Swaps in a nanobody modelled against a RodZ-like domain

The target was a Rhodospirillaceae protein containing a C-terminal domain like that of the cytoskeleton protein RodZ. The sequence used may represent just one domain.

Target sequence: MLAAQGEARVVLRATSDSWILLRRNGALVVRRLLRKGDVYAVPDAEGLTLSVNESGGVEVYVDGRRASGGGGRNGIHLDPNRLKSGH

The site comprised several strands, their adjoining loops and the N-terminal segment of this chain. The binder was a 123-residue nanobody, and numbering ran sequentially along each chain.

Starting nanobody: QVQLVESGGGLAKPGGSLRLSCVATGTVGRILFMGWYRQAPGKDRELVAEISSDGSTLYADSVKGRFTISRDDAKNAVYLQMSDLKSEDTAVYYCNIVIYGSRGGRRFLYYYWGQGTRVTVSS

Modelled complex:
Amino acid sequence: MLAAQGEARVVLRATSDSWILLRRNGALVVRRLLRKGDVYAVPDAEGLTLSVNESGGVEVYVDGRRASGGGGRNGIHLDPNRLKSGH
Amino acid sequence: QVQLVESGGGLAKPGGSLRLSCVATGTVGRILFMGWYRQAPGKDRELVAEISSDGSTLYADSVKGRFTISRDDAKNAVYLQMSDLKSEDTAVYYCNIVIYGSRGGRRFLYYYWGQGTRVTVSS
Repeated sequence: MLAAQGEARVVLRATSDSWILLRRNGALVVRRLLRKGDVYAVPDAEGLTLSVNESGGVEVYVDGRRASGGGGRNGIHLDPNRLKSGH
Repeated sequence: QVQLVESGGGLAKPGGSLRLSCVATGTVGRILFMGWYRQAPGKDRELVAEISSDGSTLYADSVKGRFTISRDDAKNAVYLQMSDLKSEDTAVYYCNIVIYGSRGGRRFLYYYWGQGTRVTVSS
């Protein structure tokens, strides 16, 4: 095992160089640059919202499947059940 | 654990073609993403192409239209067909896979990298 992440029901895949912000209850918990092709595991995604500096620069996967939605840039809820119900 | 075996690199002339292969062996779980990155001397490693478990692809702008990525899930393999090769394609090409596994009812990502295969394009 060359690299492992913690539990990750929600995974982000950058389709372009994108700054992401993850907030919980309005508080910033992650600010990170993702390069095109980067895969980022979102641990404990319940209650997190995602903002991206460029619309469509990040795809969201839940339980290994691409989530529908995510065309917006601000406040995308990353709760796994919300992501699954949006298809 | 997982081992990646890369092949298909070598010397090509401008305008030529090469096909890279990468096969994952060992205790391979569900492969979410498979792809190729490259690193030329003096440059940062960059994405070349990536393909997800749902078949969606992502290409660097510099290779779009010339390179085609594909995967064979029965063999746990990823391929890169490189056509219309140019001198700027000269680099070490690294296979990358991201495995999405489950342990104790929880989901984890595991990242594996190959040791690299050299591609040289020169007249």

All structures and outcomes described here were predicted by computation, and none was measured in an experiment.

In the starting model, Phe33 of the binder's CDR1 lay against target Arg13, Val39 and Tyr61. Binder Glu50, Asp54 and Asp61 formed salt bridges with target Arg13, Arg66 and Lys36, respectively, while CDR3 ran along the target's N-terminal segment, making backbone hydrogen bonds. Each mutant was built from and compared with the incumbent, the best design up to that point.

1. F33D/T57Q/Y111I scored far below the starting design, which was retained. No reliable pose emerged, so only the old contacts offered clues. Aspartate put a charge where the Phe33 ring had packed, and isoleucine could not reproduce the hydrogen bond from the Tyr111 side chain to the target's Val39 backbone. Binder Thr57 had only grazed target Arg13. The aromatic losses seemed the likelier causes, but could not be separated.

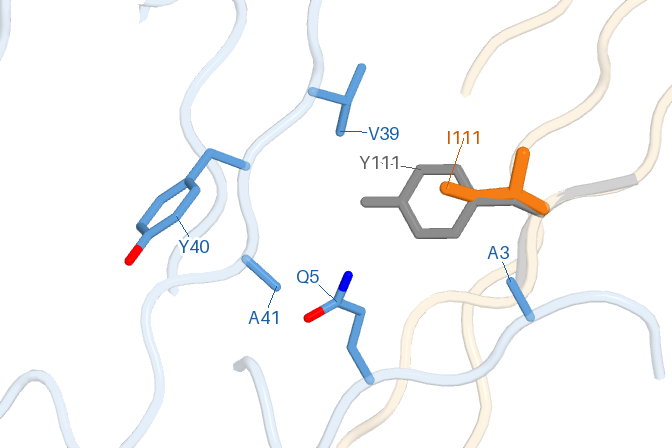
Y111I laid onto the incumbent's pose near target Ala3, Gln5, Val39, Tyr40 and Ala41, with the old side chain gray, the new one orange and target residues blue. Each close-up shows one of several predicted models, with close polar atoms joined by dashes; a bond that most other predictions lack is treated as absent in the text.

2. With L58E/Y100F, the modelled interaction got much weaker, and the mutant was dropped without a dependable pose. Binder Leu58 had rested on target Thr15 and Lys36, while binder Tyr100 had hydrogen-bonded to the backbone of target Ala8 and Arg9. Either placing a charge at a packing position or removing the tyrosine hydroxyl could have been responsible.

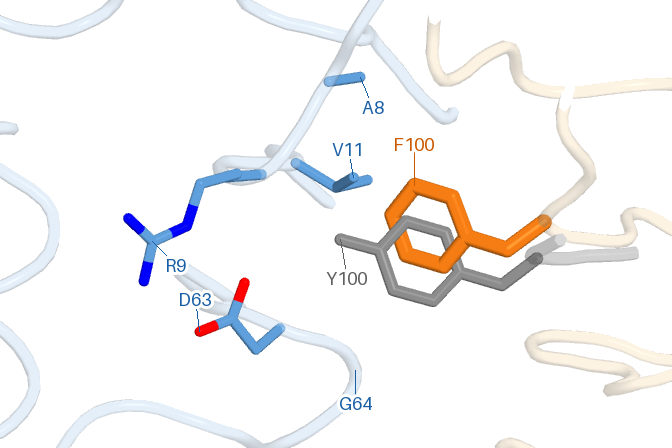
Y100F laid onto the incumbent's pose among target Ala8, Arg9, Val11, Asp63 and Gly64.

3. I51L was predicted to be neutral and was not kept. Both isomers at this CDR2 position merely brushed target Arg13, consistent with a small role at the interface. Neighboring binder Ser52 gained a hydrogen bond to target Tyr61, without evident benefit.

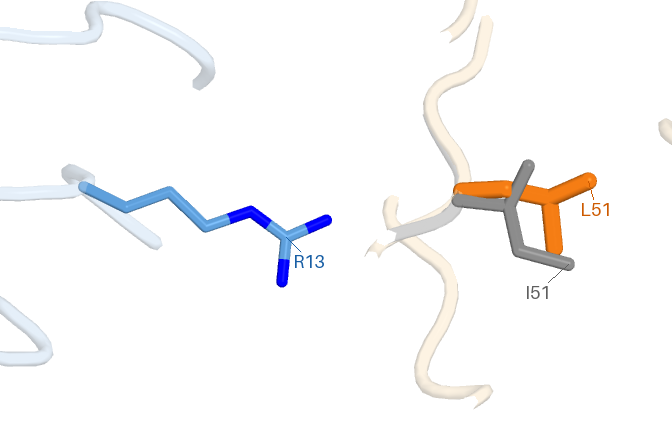
I51L beside target Arg13.

4. S56Q/Y59T left predicted binding essentially unchanged, and the incumbent stayed. In CDR2, Ser56 had hydrogen-bonded to target Arg13 and Arg66, whereas glutamine simply leaned on Arg66. Thr59 preserved the hydrogen bond to target Lys36, presumably because that bond came from the binder's backbone.

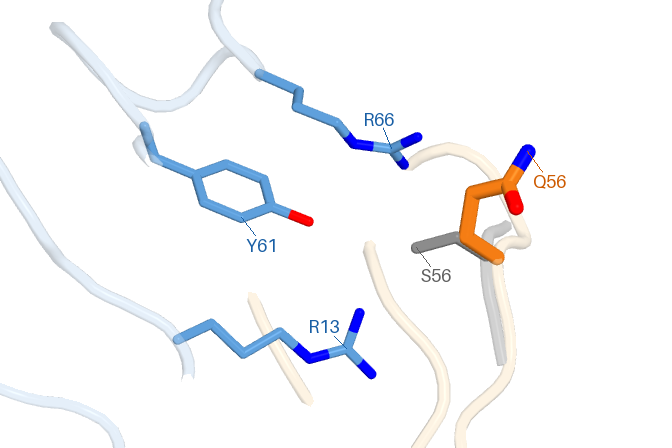
S56Q with target Arg13, Tyr61 and Arg66.

5. F33S/Y111F was computed to be highly unfavorable and was discarded, with the binder's placement uncertain. Phenylalanine retained the ring at binder position 111, though not the hydroxyl, while serine removed most of the bulk that had covered target Arg13, Val39 and Tyr61. Taken with mutant 1, this cast suspicion on losing Phe33, although both mutants had also altered Tyr111.

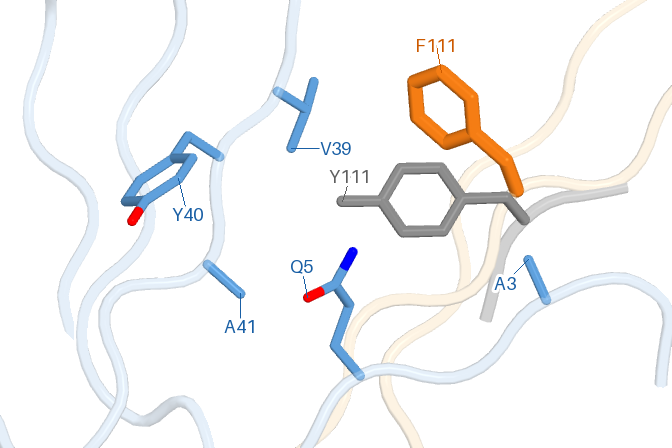
Y111F superimposed on the incumbent's pose near target Ala3, Gln5, Val39, Tyr40 and Ala41.

6. Y100F/L109V greatly improved predicted binding and became the incumbent. In CDR3, Phe100 gave up the hydrogen bonds to target Ala8 and Arg9 but stayed against Asp63 and Gly64. Val109 covered target Val11 and Ala41 as leucine had, while its backbone partner shifted from target Gln5 to Gly6. Binder Tyr111 also gained a hydrogen bond to the target's Ala41 backbone. The shorter, strand-favoring valine may have let CDR3 align better with the N-terminal segment, though neither swap was tested alone. Since Phe100 was acceptable here, L58E became the likelier culprit in mutant 2.

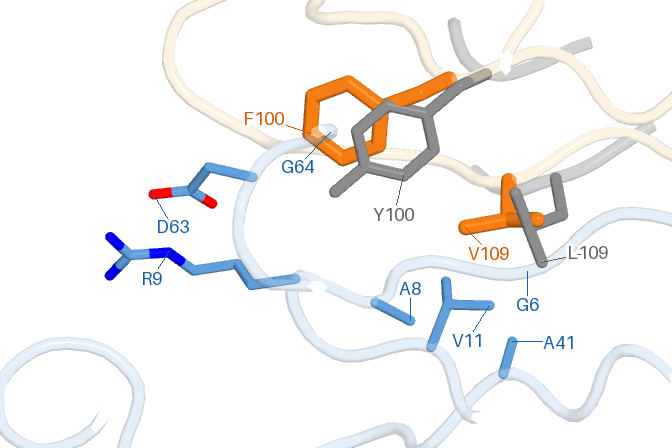
Y100F/L109V with target Gly6, Ala8, Arg9, Val11, Ala41, Asp63 and Gly64.

7. Y111D made the modelled interaction stronger and was carried forward. The tyrosine had packed against target Ala4 and Val39 and hydrogen-bonded to the backbone of Ala4, Val39 and Ala41; aspartate touched only target Leu2. Elsewhere, binder framework residue Tyr37 gained packing and a hydrogen bond with target Met1, and binder Ser52 bonded to target Tyr61. The local losses did not explain the gain, but a smaller side chain may have allowed the target's N-terminus to settle against the framework.

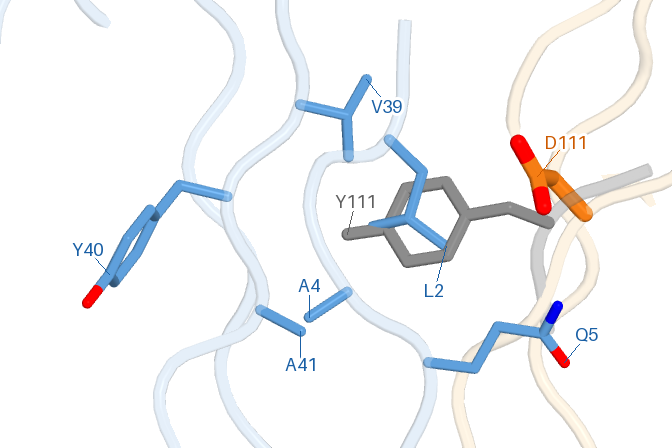
Y111D with target Leu2, Ala4, Gln5, Val39, Tyr40 and Ala41.

8. F33V/S52R was predicted to be severely deleterious and was rejected, yielding no trustworthy complex. Valine kept binder position 33 hydrophobic but probably could not span the surface that the ring had covered. Arginine introduced bulk and positive charge where the small Ser52 had bonded to target Tyr61, near target Arg13. Either swap could have disrupted this patch.

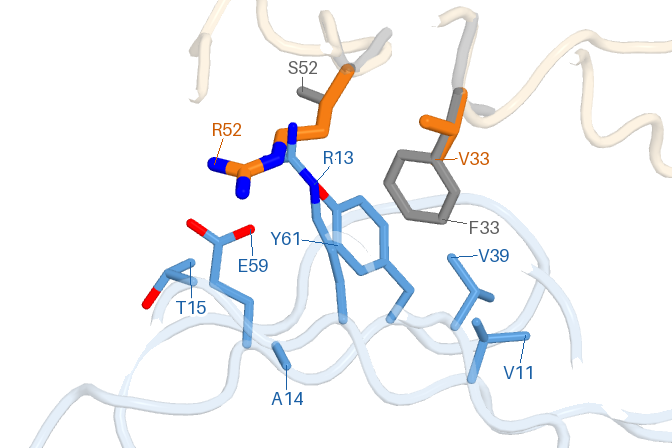
F33V/S52R placed on the incumbent's pose, with target residues including Arg13, Val39, Glu59 and Tyr61.

9. For E50R/L58Y/R107L, predicted binding was sharply reduced, and the incumbent stood. The new contacts could not be assigned with confidence. E50R reversed the charge that had paired with target Arg13, L58Y enlarged a side chain lying against target Arg13, Thr15 and Lys36, and R107L removed CDR3's salt bridge to target Asp63. Repulsion from Arg13 was a plausible contributor.

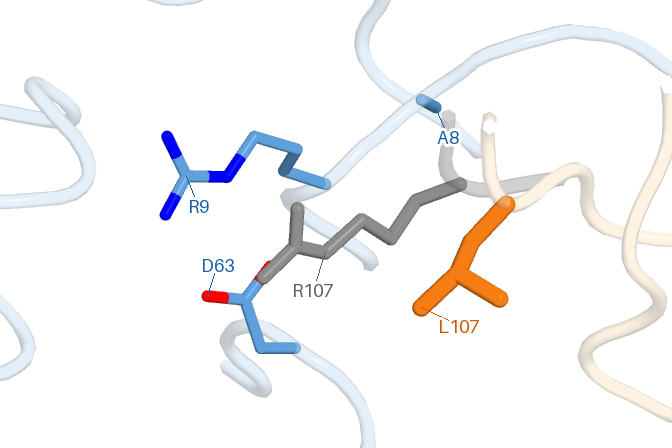
R107L laid onto the incumbent's pose beside target Ala8, Arg9 and Asp63.

10. F33I/Y59I/R107A scored far below the incumbent and was set aside, lacking a credible pose. Binder Tyr59 had bonded to target Lys36 through its backbone and had already tolerated threonine. That left the loss of the Phe33 ring, or of the Arg107 bridge to target Asp63, as more likely explanations. The earlier position 33 mutants pointed toward the ring.

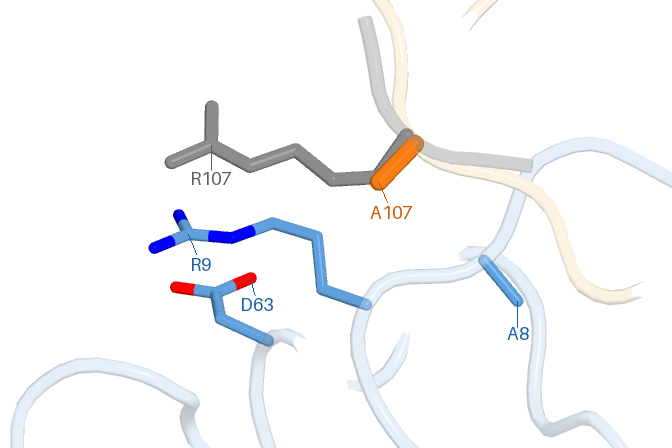
R107A superimposed on the incumbent's pose beside target Ala8, Arg9 and Asp63.

11. R30S/F108Y was computed to be about neutral, and neither swap was adopted. In CDR1, serine lost Arg30's packing against target Gly64 but also removed a positive charge near target Arg65, effects that may have cancelled. In CDR3, Tyr108 extended the ring's contact from target Gly6 and Glu7 to include Gln5.

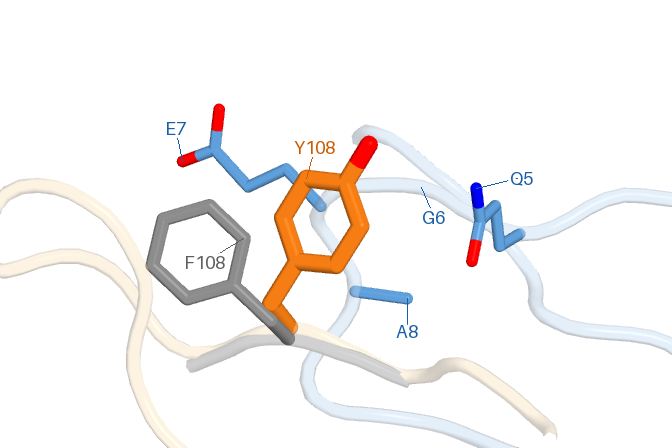
F108Y alongside target Gln5, Gly6, Glu7 and Ala8.

12. After Y59G, the modelled interaction was about as strong as before, so the incumbent remained. Even glycine maintained the backbone hydrogen bond to target Lys36, supporting the view that this CDR2 side chain contributed little.

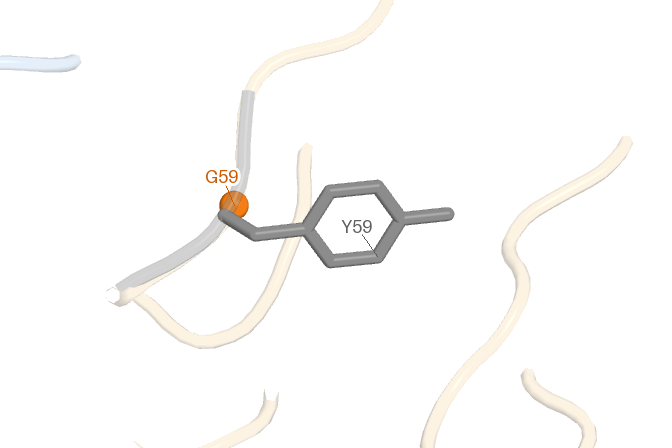
Y59G, with no target residue near enough to be drawn.

13. D111T reduced predicted binding and was not kept. Threonine still touched target Leu2 and added a backbone hydrogen bond to target Gln5, but binder Ser52 lost its bond to target Tyr61. Small size alone therefore seemed insufficient to explain aspartate's advantage; its charge or unbranched β-carbon may also have mattered.

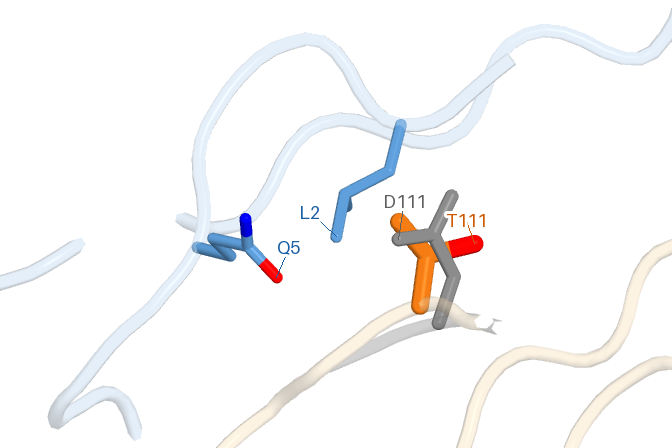
D111T with target Leu2 and Gln5.

14. F100R was computed to be strongly unfavorable and was discarded, with no well-defined pose. The phenyl ring had lain against target Asp63 and Gly64. Arginine might have been expected to pair with that aspartate, but target Arg9 and Arg65 were also nearby. This single swap suggested that the position suited an uncharged ring much better than a flexible cation.

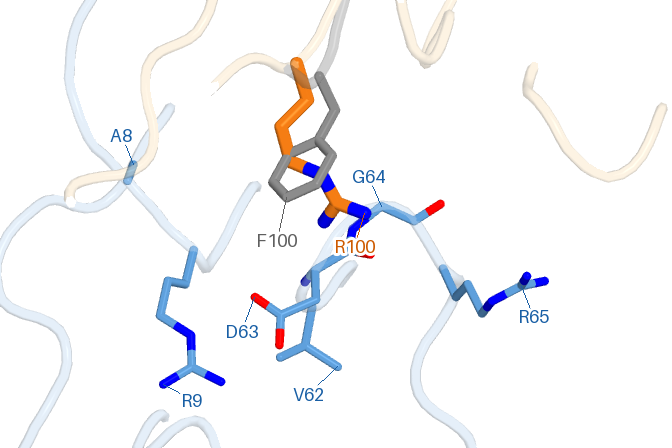
F100R placed on the incumbent's pose among target Ala8, Arg9, Val62, Asp63, Gly64 and Arg65.

15. R107A/F108Y/Y112R was predicted to be beneficial, and all three CDR3 swaps entered the incumbent. Ala107 lost the salt bridge to target Asp63 but retained its backbone bond with Ala8 and its packing against Arg9, and no longer held a positive charge near target Arg9 and Lys84. Tyr108 hydrogen-bonded to target Gln5, while position 112 had no persistent contact before or after. Binder Leu32 and Phe100 gained packing against target Val11 and Arg9, respectively. Relief of repulsion was a reasonable inference, given that F108Y had brought no net gain in mutant 11, but no swap was isolated.

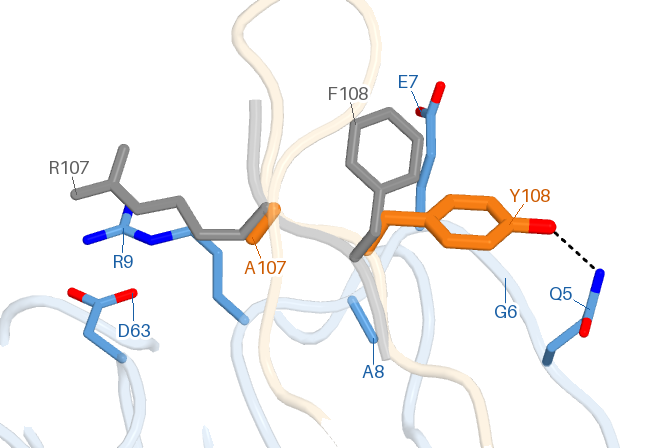
R107A/F108Y with target Gln5, Gly6, Glu7, Ala8, Arg9 and Asp63.

16. With E50R/I51R, the modelled interaction got weaker, and the incumbent was retained. Binder position 50 exchanged its salt bridge with target Arg13 for a hydrogen bond to the target's Gly37 backbone. Arg51 made no lasting contact, and binder Val98 lost its packing against target Val39. As in mutant 9, the result fitted a preference for an acid opposite Arg13, although I51R may have shared the blame.

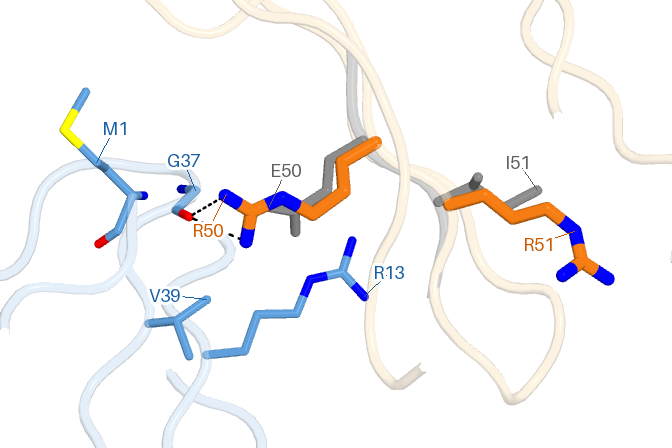
E50R/I51R with target Met1, Arg13, Gly37 and Val39.

17. D54N scored level with the incumbent and was not taken forward. The CDR2 salt bridge to target Arg66 gave way to glancing contact with target Tyr61 and Arg66, while binder Ser56 gained a hydrogen bond to target Glu59. Either the bridge was worth little or the new bond offset its loss.

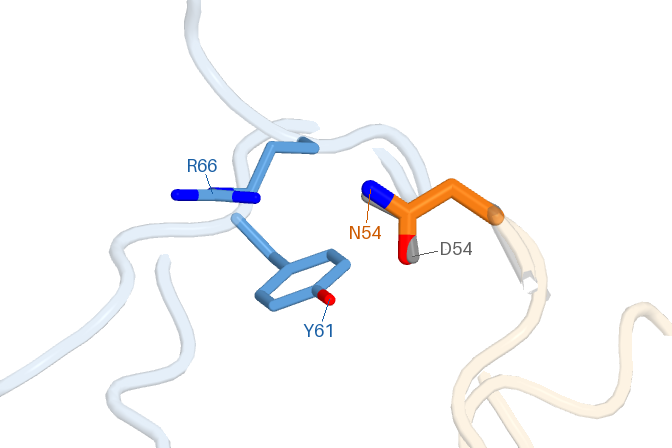
D54N near target Tyr61 and Arg66.

18. R106K made no appreciable difference to predicted binding, so arginine stayed. Lysine at this CDR3 position still lay against target Glu7 but did not form the salt bridge, suggesting that this pairing was dispensable.

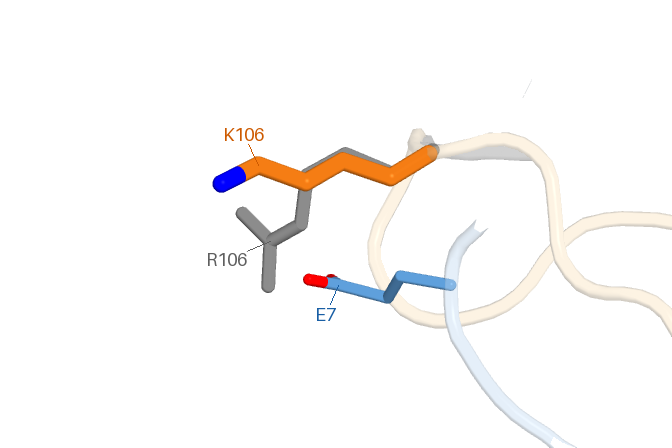
R106K beside target Glu7.

The best design overall was mutant 15, which carried Y100F/R107A/F108Y/L109V/Y111D/Y112R relative to the start. It scored far above the starting nanobody, and its interface was predicted with confidence.

Final nanobody: QVQLVESGGGLAKPGGSLRLSCVATGTVGRILFMGWYRQAPGKDRELVAEISSDGSTLYADSVKGRFTISRDDAKNAVYLQMSDLKSEDTAVYYCNIVIFGSRGGRAYVYDRWGQGTRVTVSS

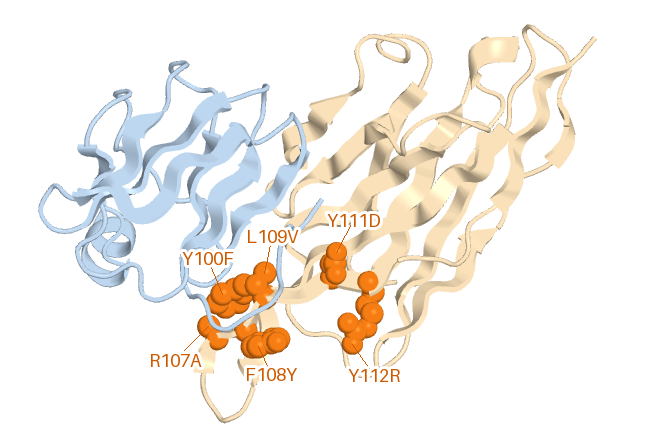
The whole final complex, with the target pale blue, the binder pale orange and the side chains that differ from the start as orange spheres.

The predictions favored a binder with aromatic rings at position 33, against target Arg13, Val39 and Tyr61, and at position 100, against target Arg9, Asp63 and Gly64. Every mutant lacking Phe33 fared much worse, although each carried other swaps. Similarly indirect evidence supported an acid at binder position 50 opposite target Arg13, a small polar residue at 52 beside target Tyr61, and leucine at 58 over target Thr15 and Lys36.

Along the target's N-terminal segment, the favored CDR3 paired backbone to backbone through a small, uncharged residue at 107 and a compact valine at 109, with tyrosine between them. Aspartate was preferred to tyrosine or threonine at 111. Binder positions 30, 54, 56, 59 and 106 tolerated the swaps in the neutral mutants, so not every hydrogen bond or salt bridge needed preserving. The predictions argued chiefly against removing the Phe33 ring and against bringing positive charge close to target Arg9 or Arg13.